Biochemist: How does a small protein grip a surface where exposed strand edges need hydrogen bonds and greasy side chains lie among charged ones? That is the problem posed by the archaeal H/ACA RNA-protein complex protein Gar1.

The target sequence is: MKRLGKVIHVDNKGNLIVRRESTKEKEVSIKLNSVVMNKNKKKIGKIQDVFGPVKNPYISVRVFKSINNLYKLKNEKVYISGR

The starting 74-residue minibinder is: SNNETVTLKIVPGEDYFVMRSESALENFVGALTPDEIRALMREFSELKKNAPPESKRLYRRALEIRREILAAKQ

Structural biologist: The binder meets it with a strand, loops and two helices. Every complex here is a computed model, so structures and outcomes alike are predictions, not measurements.

Biochemist: Is binding worse or better with Glu4Val and Asn27His?

Structural biologist: Far worse, as predicted. Originally, binder loop residue Glu4 touches target Leu32, while Asn27 in the first helix meets target Asp11 and Lys13 and bonds to the Asn12 backbone. The variant cannot be placed reliably, so neither substitution can be singled out.

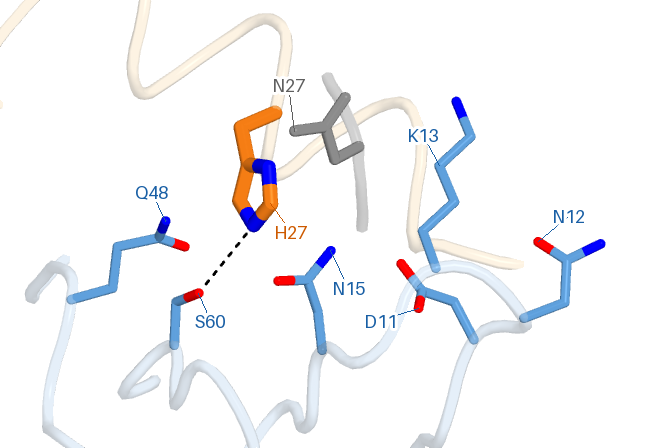
Asn27His near target Asp11, Asn12 and Lys13, with the old side chain gray, the new orange and target residues blue. In every panel, a dashed line is a polar contact in that particular model; the text goes by what most predictions agree on, which may be fewer bonds.

Biochemist: Judge Ala31Leu with Phe44Met: does binding drop?

Structural biologist: Yes, predicted binding drops sharply. Binder residue 31 shifts from target Asp11 and Asn12 to His9 and Tyr58, while residue 44, in the second helix, loses Tyr58. Other first-helix contacts disappear too, suggesting that this helix is displaced.

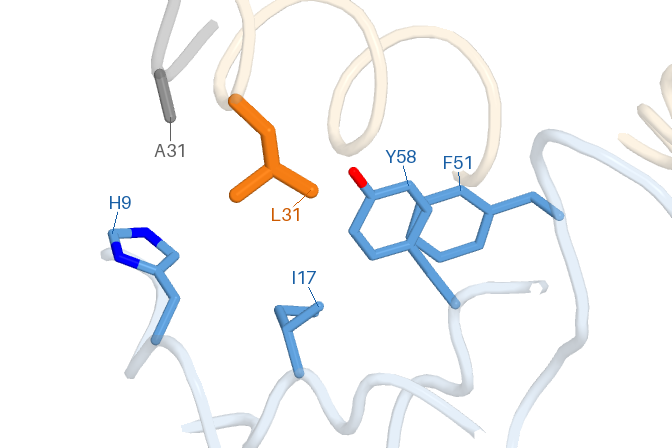
Ala31Leu near target His9 and Tyr58, with the old binder laid onto the new pose.

Biochemist: Does Glu4Trp gain or lose affinity against the incumbent, still the starting design?

Structural biologist: It loses much of its predicted affinity. Glu4 both pairs backbones with target Leu32 and rests against it. A bulky indole may fit poorly there, but no trustworthy arrangement emerges to show why.

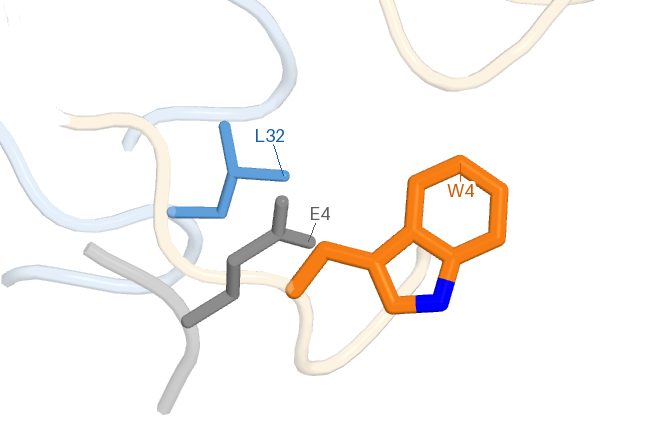
Glu4Trp beside target Leu32.

Biochemist: Is binding worse or better with Ile10Tyr and Tyr16Asn?

Structural biologist: Better in the prediction, making this the incumbent. These loop positions keep their backbone bonds to target Lys26 and Val54, respectively. Tyr10 adds contact with Val54, and binder Leu8 reaches target Ile30 and Val50. Closer hydrophobic packing may help, though the credit belongs to the pair.

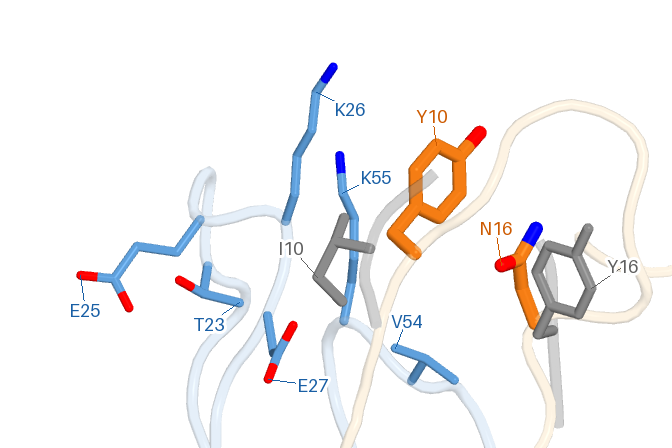
Ile10Tyr and Tyr16Asn near target Lys26, Val54 and Lys55.

Biochemist: Judge Asn16Lys: does binding drop?

Structural biologist: No, predicted binding climbs greatly, and the incumbent now carries Tyr10 and Lys16. Lysine keeps the same backbone bond and packing with target Val54. Binder Phe28 gains target Ile8, but Leu8 gives up its new contacts and binder Leu40 leaves target Tyr58. The contacts do not explain so large a gain.

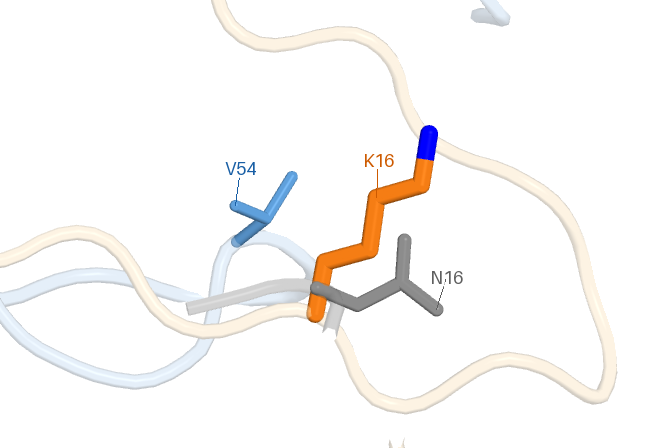
Asn16Lys beside target Val54.

Biochemist: Does Tyr10Ile with Asn50Ser gain or lose affinity?

Structural biologist: It is predicted to lose heavily. Isoleucine preserves the backbone bond to target Lys26 and the contact with Lys55, and binder position 50, in the second helix, has no lasting target contact either way. The interface offers no clear cause.

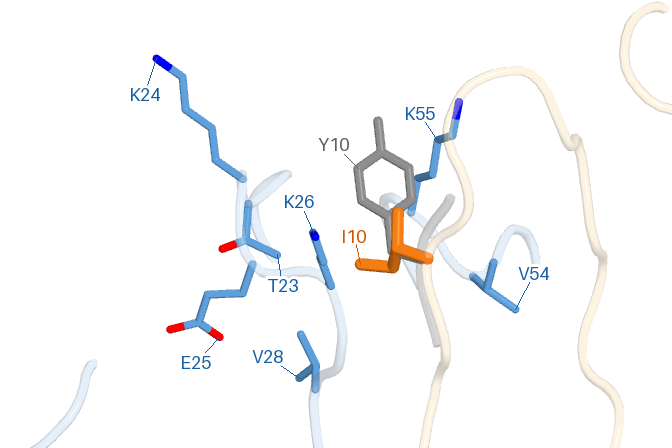
Tyr10Ile near target Lys26 and Lys55.

Biochemist: Is binding worse or better with Lys9Arg?

Structural biologist: Neither; modelled binding is about unchanged. This binder strand position already lies against target Glu27, and arginine adds a salt bridge. Perhaps the cost of taking those charges out of water offsets their attraction. Lys9 stays.

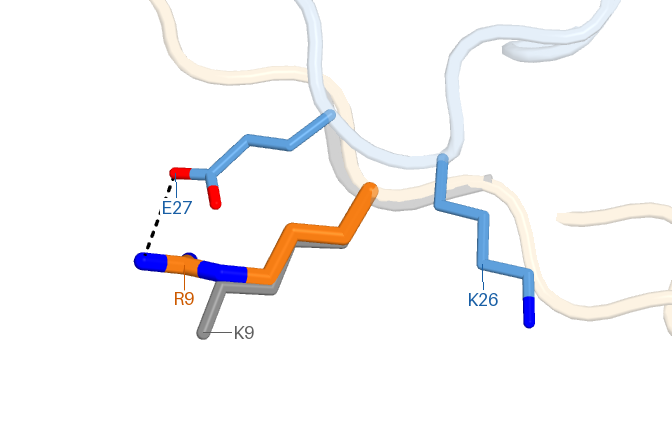
Lys9Arg beside target Lys26 and Glu27.

Biochemist: Judge Tyr10Ile with Phe44Trp: does binding drop?

Structural biologist: No, it holds roughly steady in the model, and the incumbent stays. Tryptophan covers target Pro53 and Tyr58 as phenylalanine does, Ile10 keeps its backbone bond, and binder Asp15 gains a salt bridge to target Lys55. That casts suspicion on Asn50Ser in the earlier trial, although Trp44 could be compensating here.

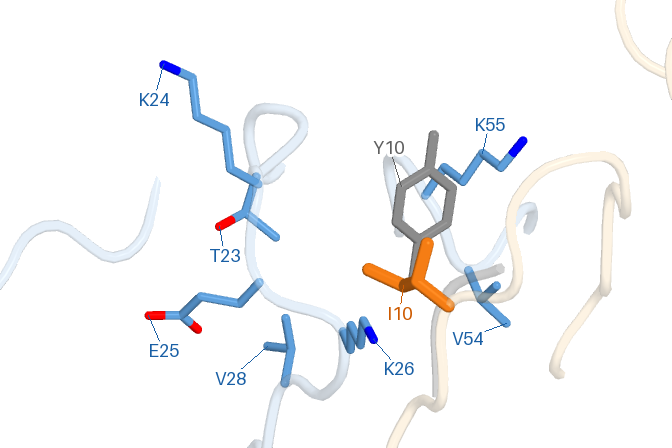
Tyr10Ile with target Lys26, Val54 and Lys55.

Biochemist: Explain whether Ser21Gly with Asn50Ser gains or loses affinity.

Structural biologist: Computed affinity falls steeply. Binder loop residue 21 only grazes the target before and after, and residue 50 still makes no stable contact. Yet binder Leu8, Phe17 and Ala24 lose target Val54, Pro53 and Asp49, respectively, hinting at a wider loosening.

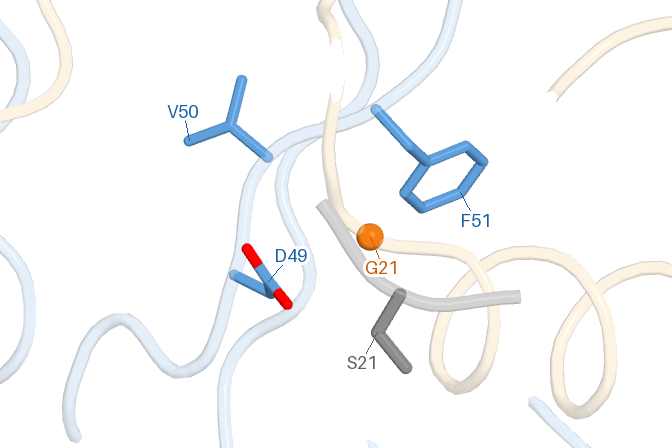
Ser21Gly near target Asp49, Val50 and Phe51.

Biochemist: Is binding worse or better with Tyr10Ala?

Structural biologist: Neither; the prediction is much the same. Alanine gives up packing against target Lys55 but retains the backbone bond to Lys26, while binder Glu14 picks up a hydrogen bond to Lys55. The ring seems dispensable, though the incumbent keeps it.

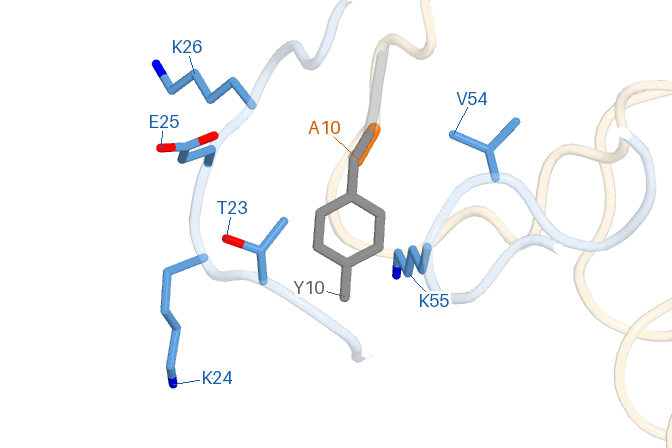
Tyr10Ala near target Lys26 and Lys55.

Biochemist: Judge Lys9Arg with Ser21Gly: does binding drop?

Structural biologist: Yes, a large drop is predicted. Arg9 again pairs with target Glu27, but binder Arg20 trades its salt bridge to target Asp49 for a backbone bond to Val50, and the binder strand sheds some packing. Since Lys9Arg alone is neutral, glycine is the likelier cause.

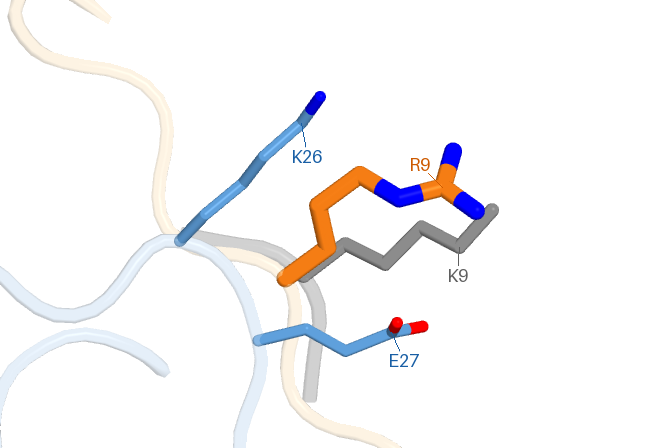
Lys9Arg with target Lys26 and Glu27.

Biochemist: Does Thr5Val with Gly30Glu gain or lose affinity?

Structural biologist: It is expected to lose a great deal. On the binder strand, Val5 keeps target Ser29 and adds Lys31. In the first helix, Glu30 lacks glycine's glancing contact with target Asn12, and binder Asn27 lets go of Asp11 and Asn12. The helix may be unsettled, but neither substitution is tested alone.

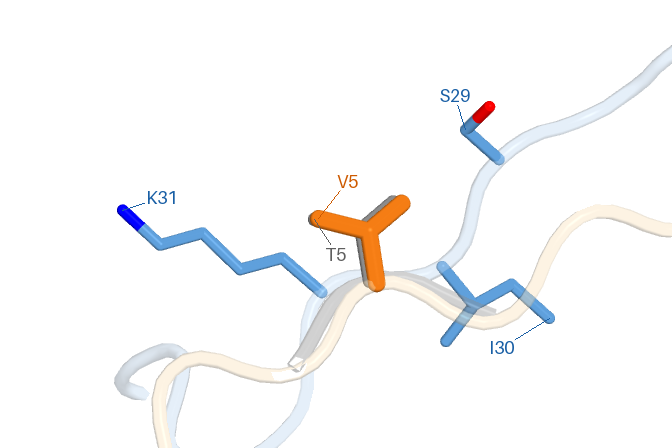
Thr5Val beside target Ser29, Ile30 and Lys31.

Biochemist: Is binding worse or better with Glu4Phe and Phe17Ile?

Structural biologist: Far worse by prediction, with no dependable placement. In the incumbent, loop residue Phe17 lies over target Gly52 and Pro53, which may suit a flat ring better than a branched chain. But an aromatic at binder position 4 is already suspect, so either could be responsible.

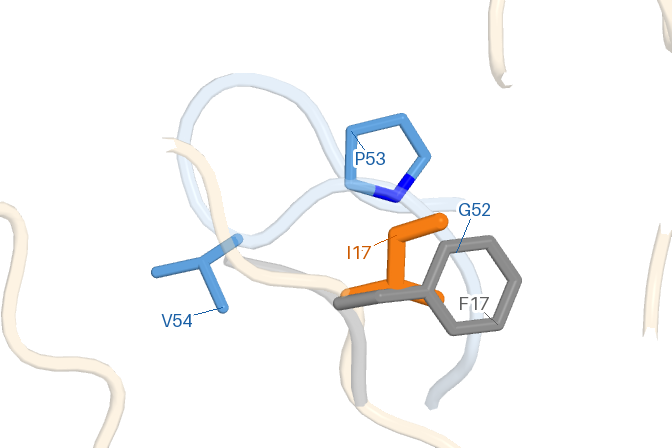
Phe17Ile near target Gly52, Pro53 and Val54.

Biochemist: Judge Ser21Gly alone: does binding drop?

Structural biologist: Yes, modelled binding plunges. Serine's faint contact with target Asp49 vanishes, and binder Leu8 and Phe28 lose target Val54 and Ile8, respectively. Every trial containing Gly21 fares badly, plausibly because glycine makes the loop too flexible to hold its neighbours in place.

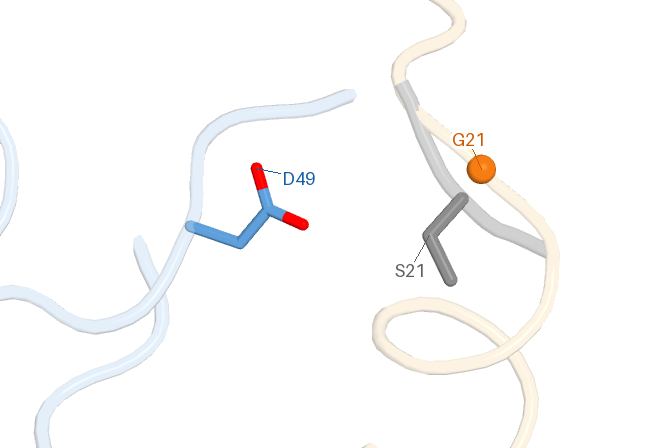
Ser21Gly beside target Asp49.

Biochemist: Explain whether Leu8Asn with Ala31Leu gains or loses affinity.

Structural biologist: It suffers a large predicted loss, and its position on the target is uncertain. Binder Leu8 bonds to the backbone of target Val28 and nestles against Val54 and Pro57, a greasy setting that probably disfavors a polar amide. Leu31 also appears in another poor variant, so the blame remains open.

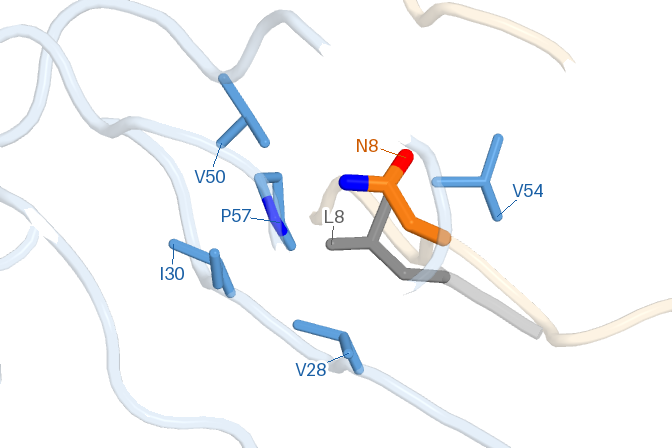
Leu8Asn among target Val28, Val54 and Pro57.

Biochemist: Is binding worse or better with Arg20Phe?

Structural biologist: Worse, the model says. The binder loop loses its salt bridge to target Asp49, and phenylalanine merely brushes Asp49 and Val50. Binder Glu4 also loses its packing against target Leu32. An uncharged ring is presumably a poor partner for a carboxylate.

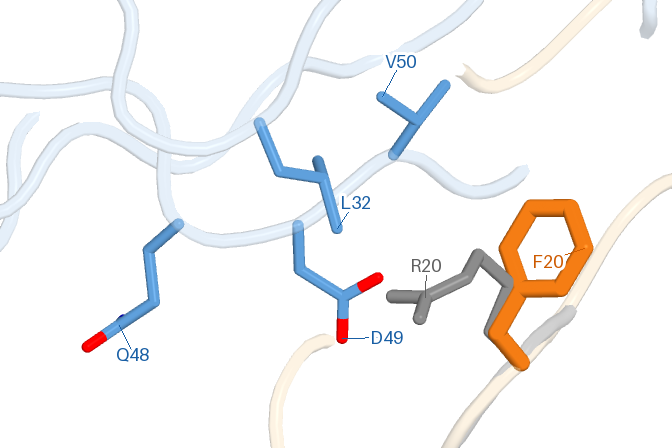
Arg20Phe near target Asp49 and Val50.

Biochemist: Judge Val6Phe with Phe28Ile: does binding drop?

Structural biologist: Yes, predicted binding falls a long way, and the model finds no reliable fit. In the incumbent, strand residue Val6 pairs backbones with target Ile30 and touches Leu32, while Phe28 in the first helix spans target Ile8, His9, Ile17, Phe51 and Tyr58. A ring might crowd the strand, and isoleucine may cover that broad patch poorly, but this trial isolates neither.

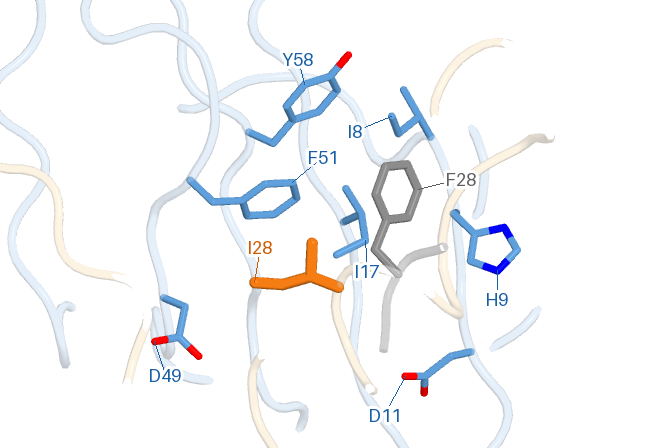
Phe28Ile among target Ile8, His9, Ile17, Phe51 and Tyr58.

Biochemist: Does Asn2Asp gain or lose affinity?

Structural biologist: Neither; predicted affinity is roughly conserved. This residue near the binder's amino terminus stops touching target Leu32 but keeps its backbone hydrogen bond to Asn33, so its side chain seems to matter little. Asn2 stays.

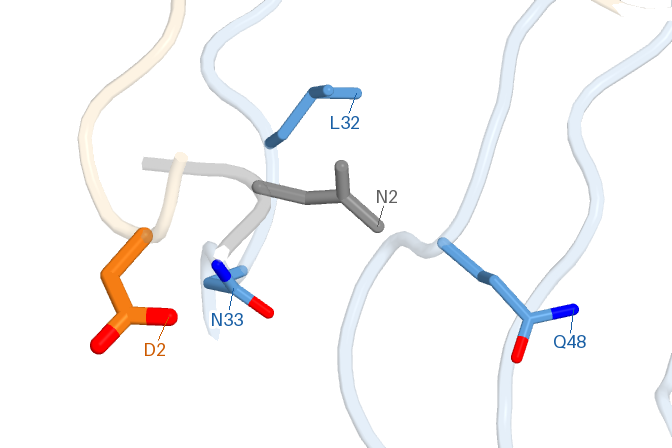
Asn2Asp near target Leu32 and Asn33.

Biochemist: Is binding worse or better with Ala24Ile and Phe28Val?

Structural biologist: Far worse in the prediction, and no convincing complex emerges. In the incumbent's first helix, Ala24 sits against target Asp49 and Phe51, beside the patch that binder Phe28 covers. Isoleucine might crowd one site and valine underfill the other, and both are less suited to helices. Their effects cannot be separated.

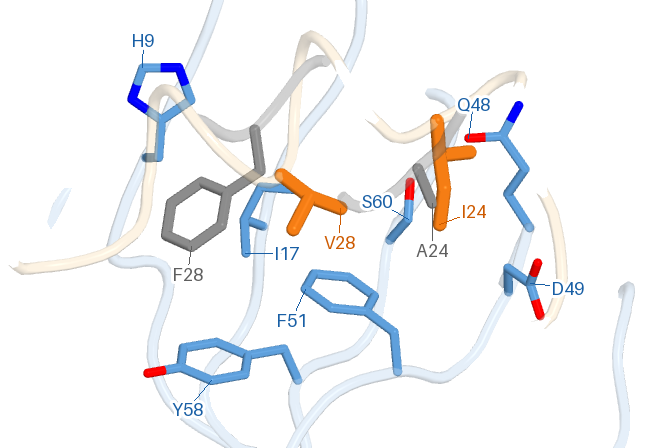
Ala24Ile and Phe28Val near target His9, Ile17, Asp49, Phe51 and Tyr58.

Biochemist: Which design is best overall?

Structural biologist: The one carrying Ile10Tyr and Tyr16Lys, predicted to bind far better than the start, with a confidently modelled interface.

Its sequence is: SNNETVTLKYVPGEDKFVMRSESALENFVGALTPDEIRALMREFSELKKNAPPESKRLYRRALEIRREILAAKQ

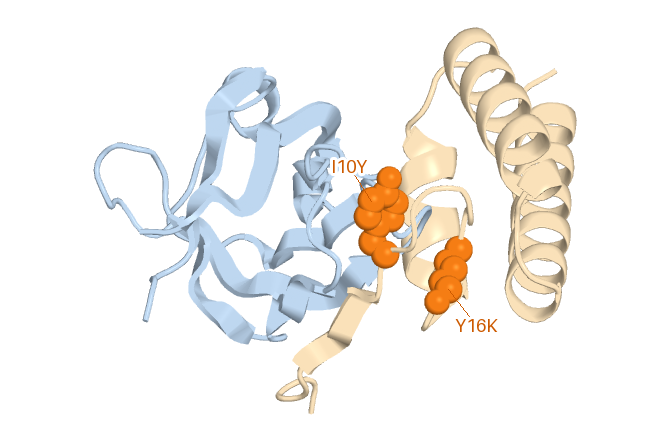
The whole final complex, with the target pale blue, the binder pale orange and side chains that differ from the start as orange spheres.

Biochemist: So what does this target want from a binder?

Structural biologist: The predictions favor backbone pairing supported by hydrophobic packing. Binder positions 4, 6, 8 and 10 pair with target Leu32, Ile30, Val28 and Lys26, and positions 16 and 18 with target Val54 and Gly52. Single substitutions favor lysine over asparagine at 16, arginine at 20 facing target Asp49, serine at 21 and glutamate at 4. The models also support keeping the binder's hydrophobic Val6 and Leu8, aromatic Phe17 and Phe28, and small Ala24, Gly30 and Ala31, with an aromatic at 44, though that evidence comes from paired substitutions. Positions 2, 9 and 10 tolerate some variety. The predictions argue against glycine at 21, large rings at 4, phenylalanine at 20 and, less certainly, adding bulk to the first helix's contact face or shrinking its central phenylalanine.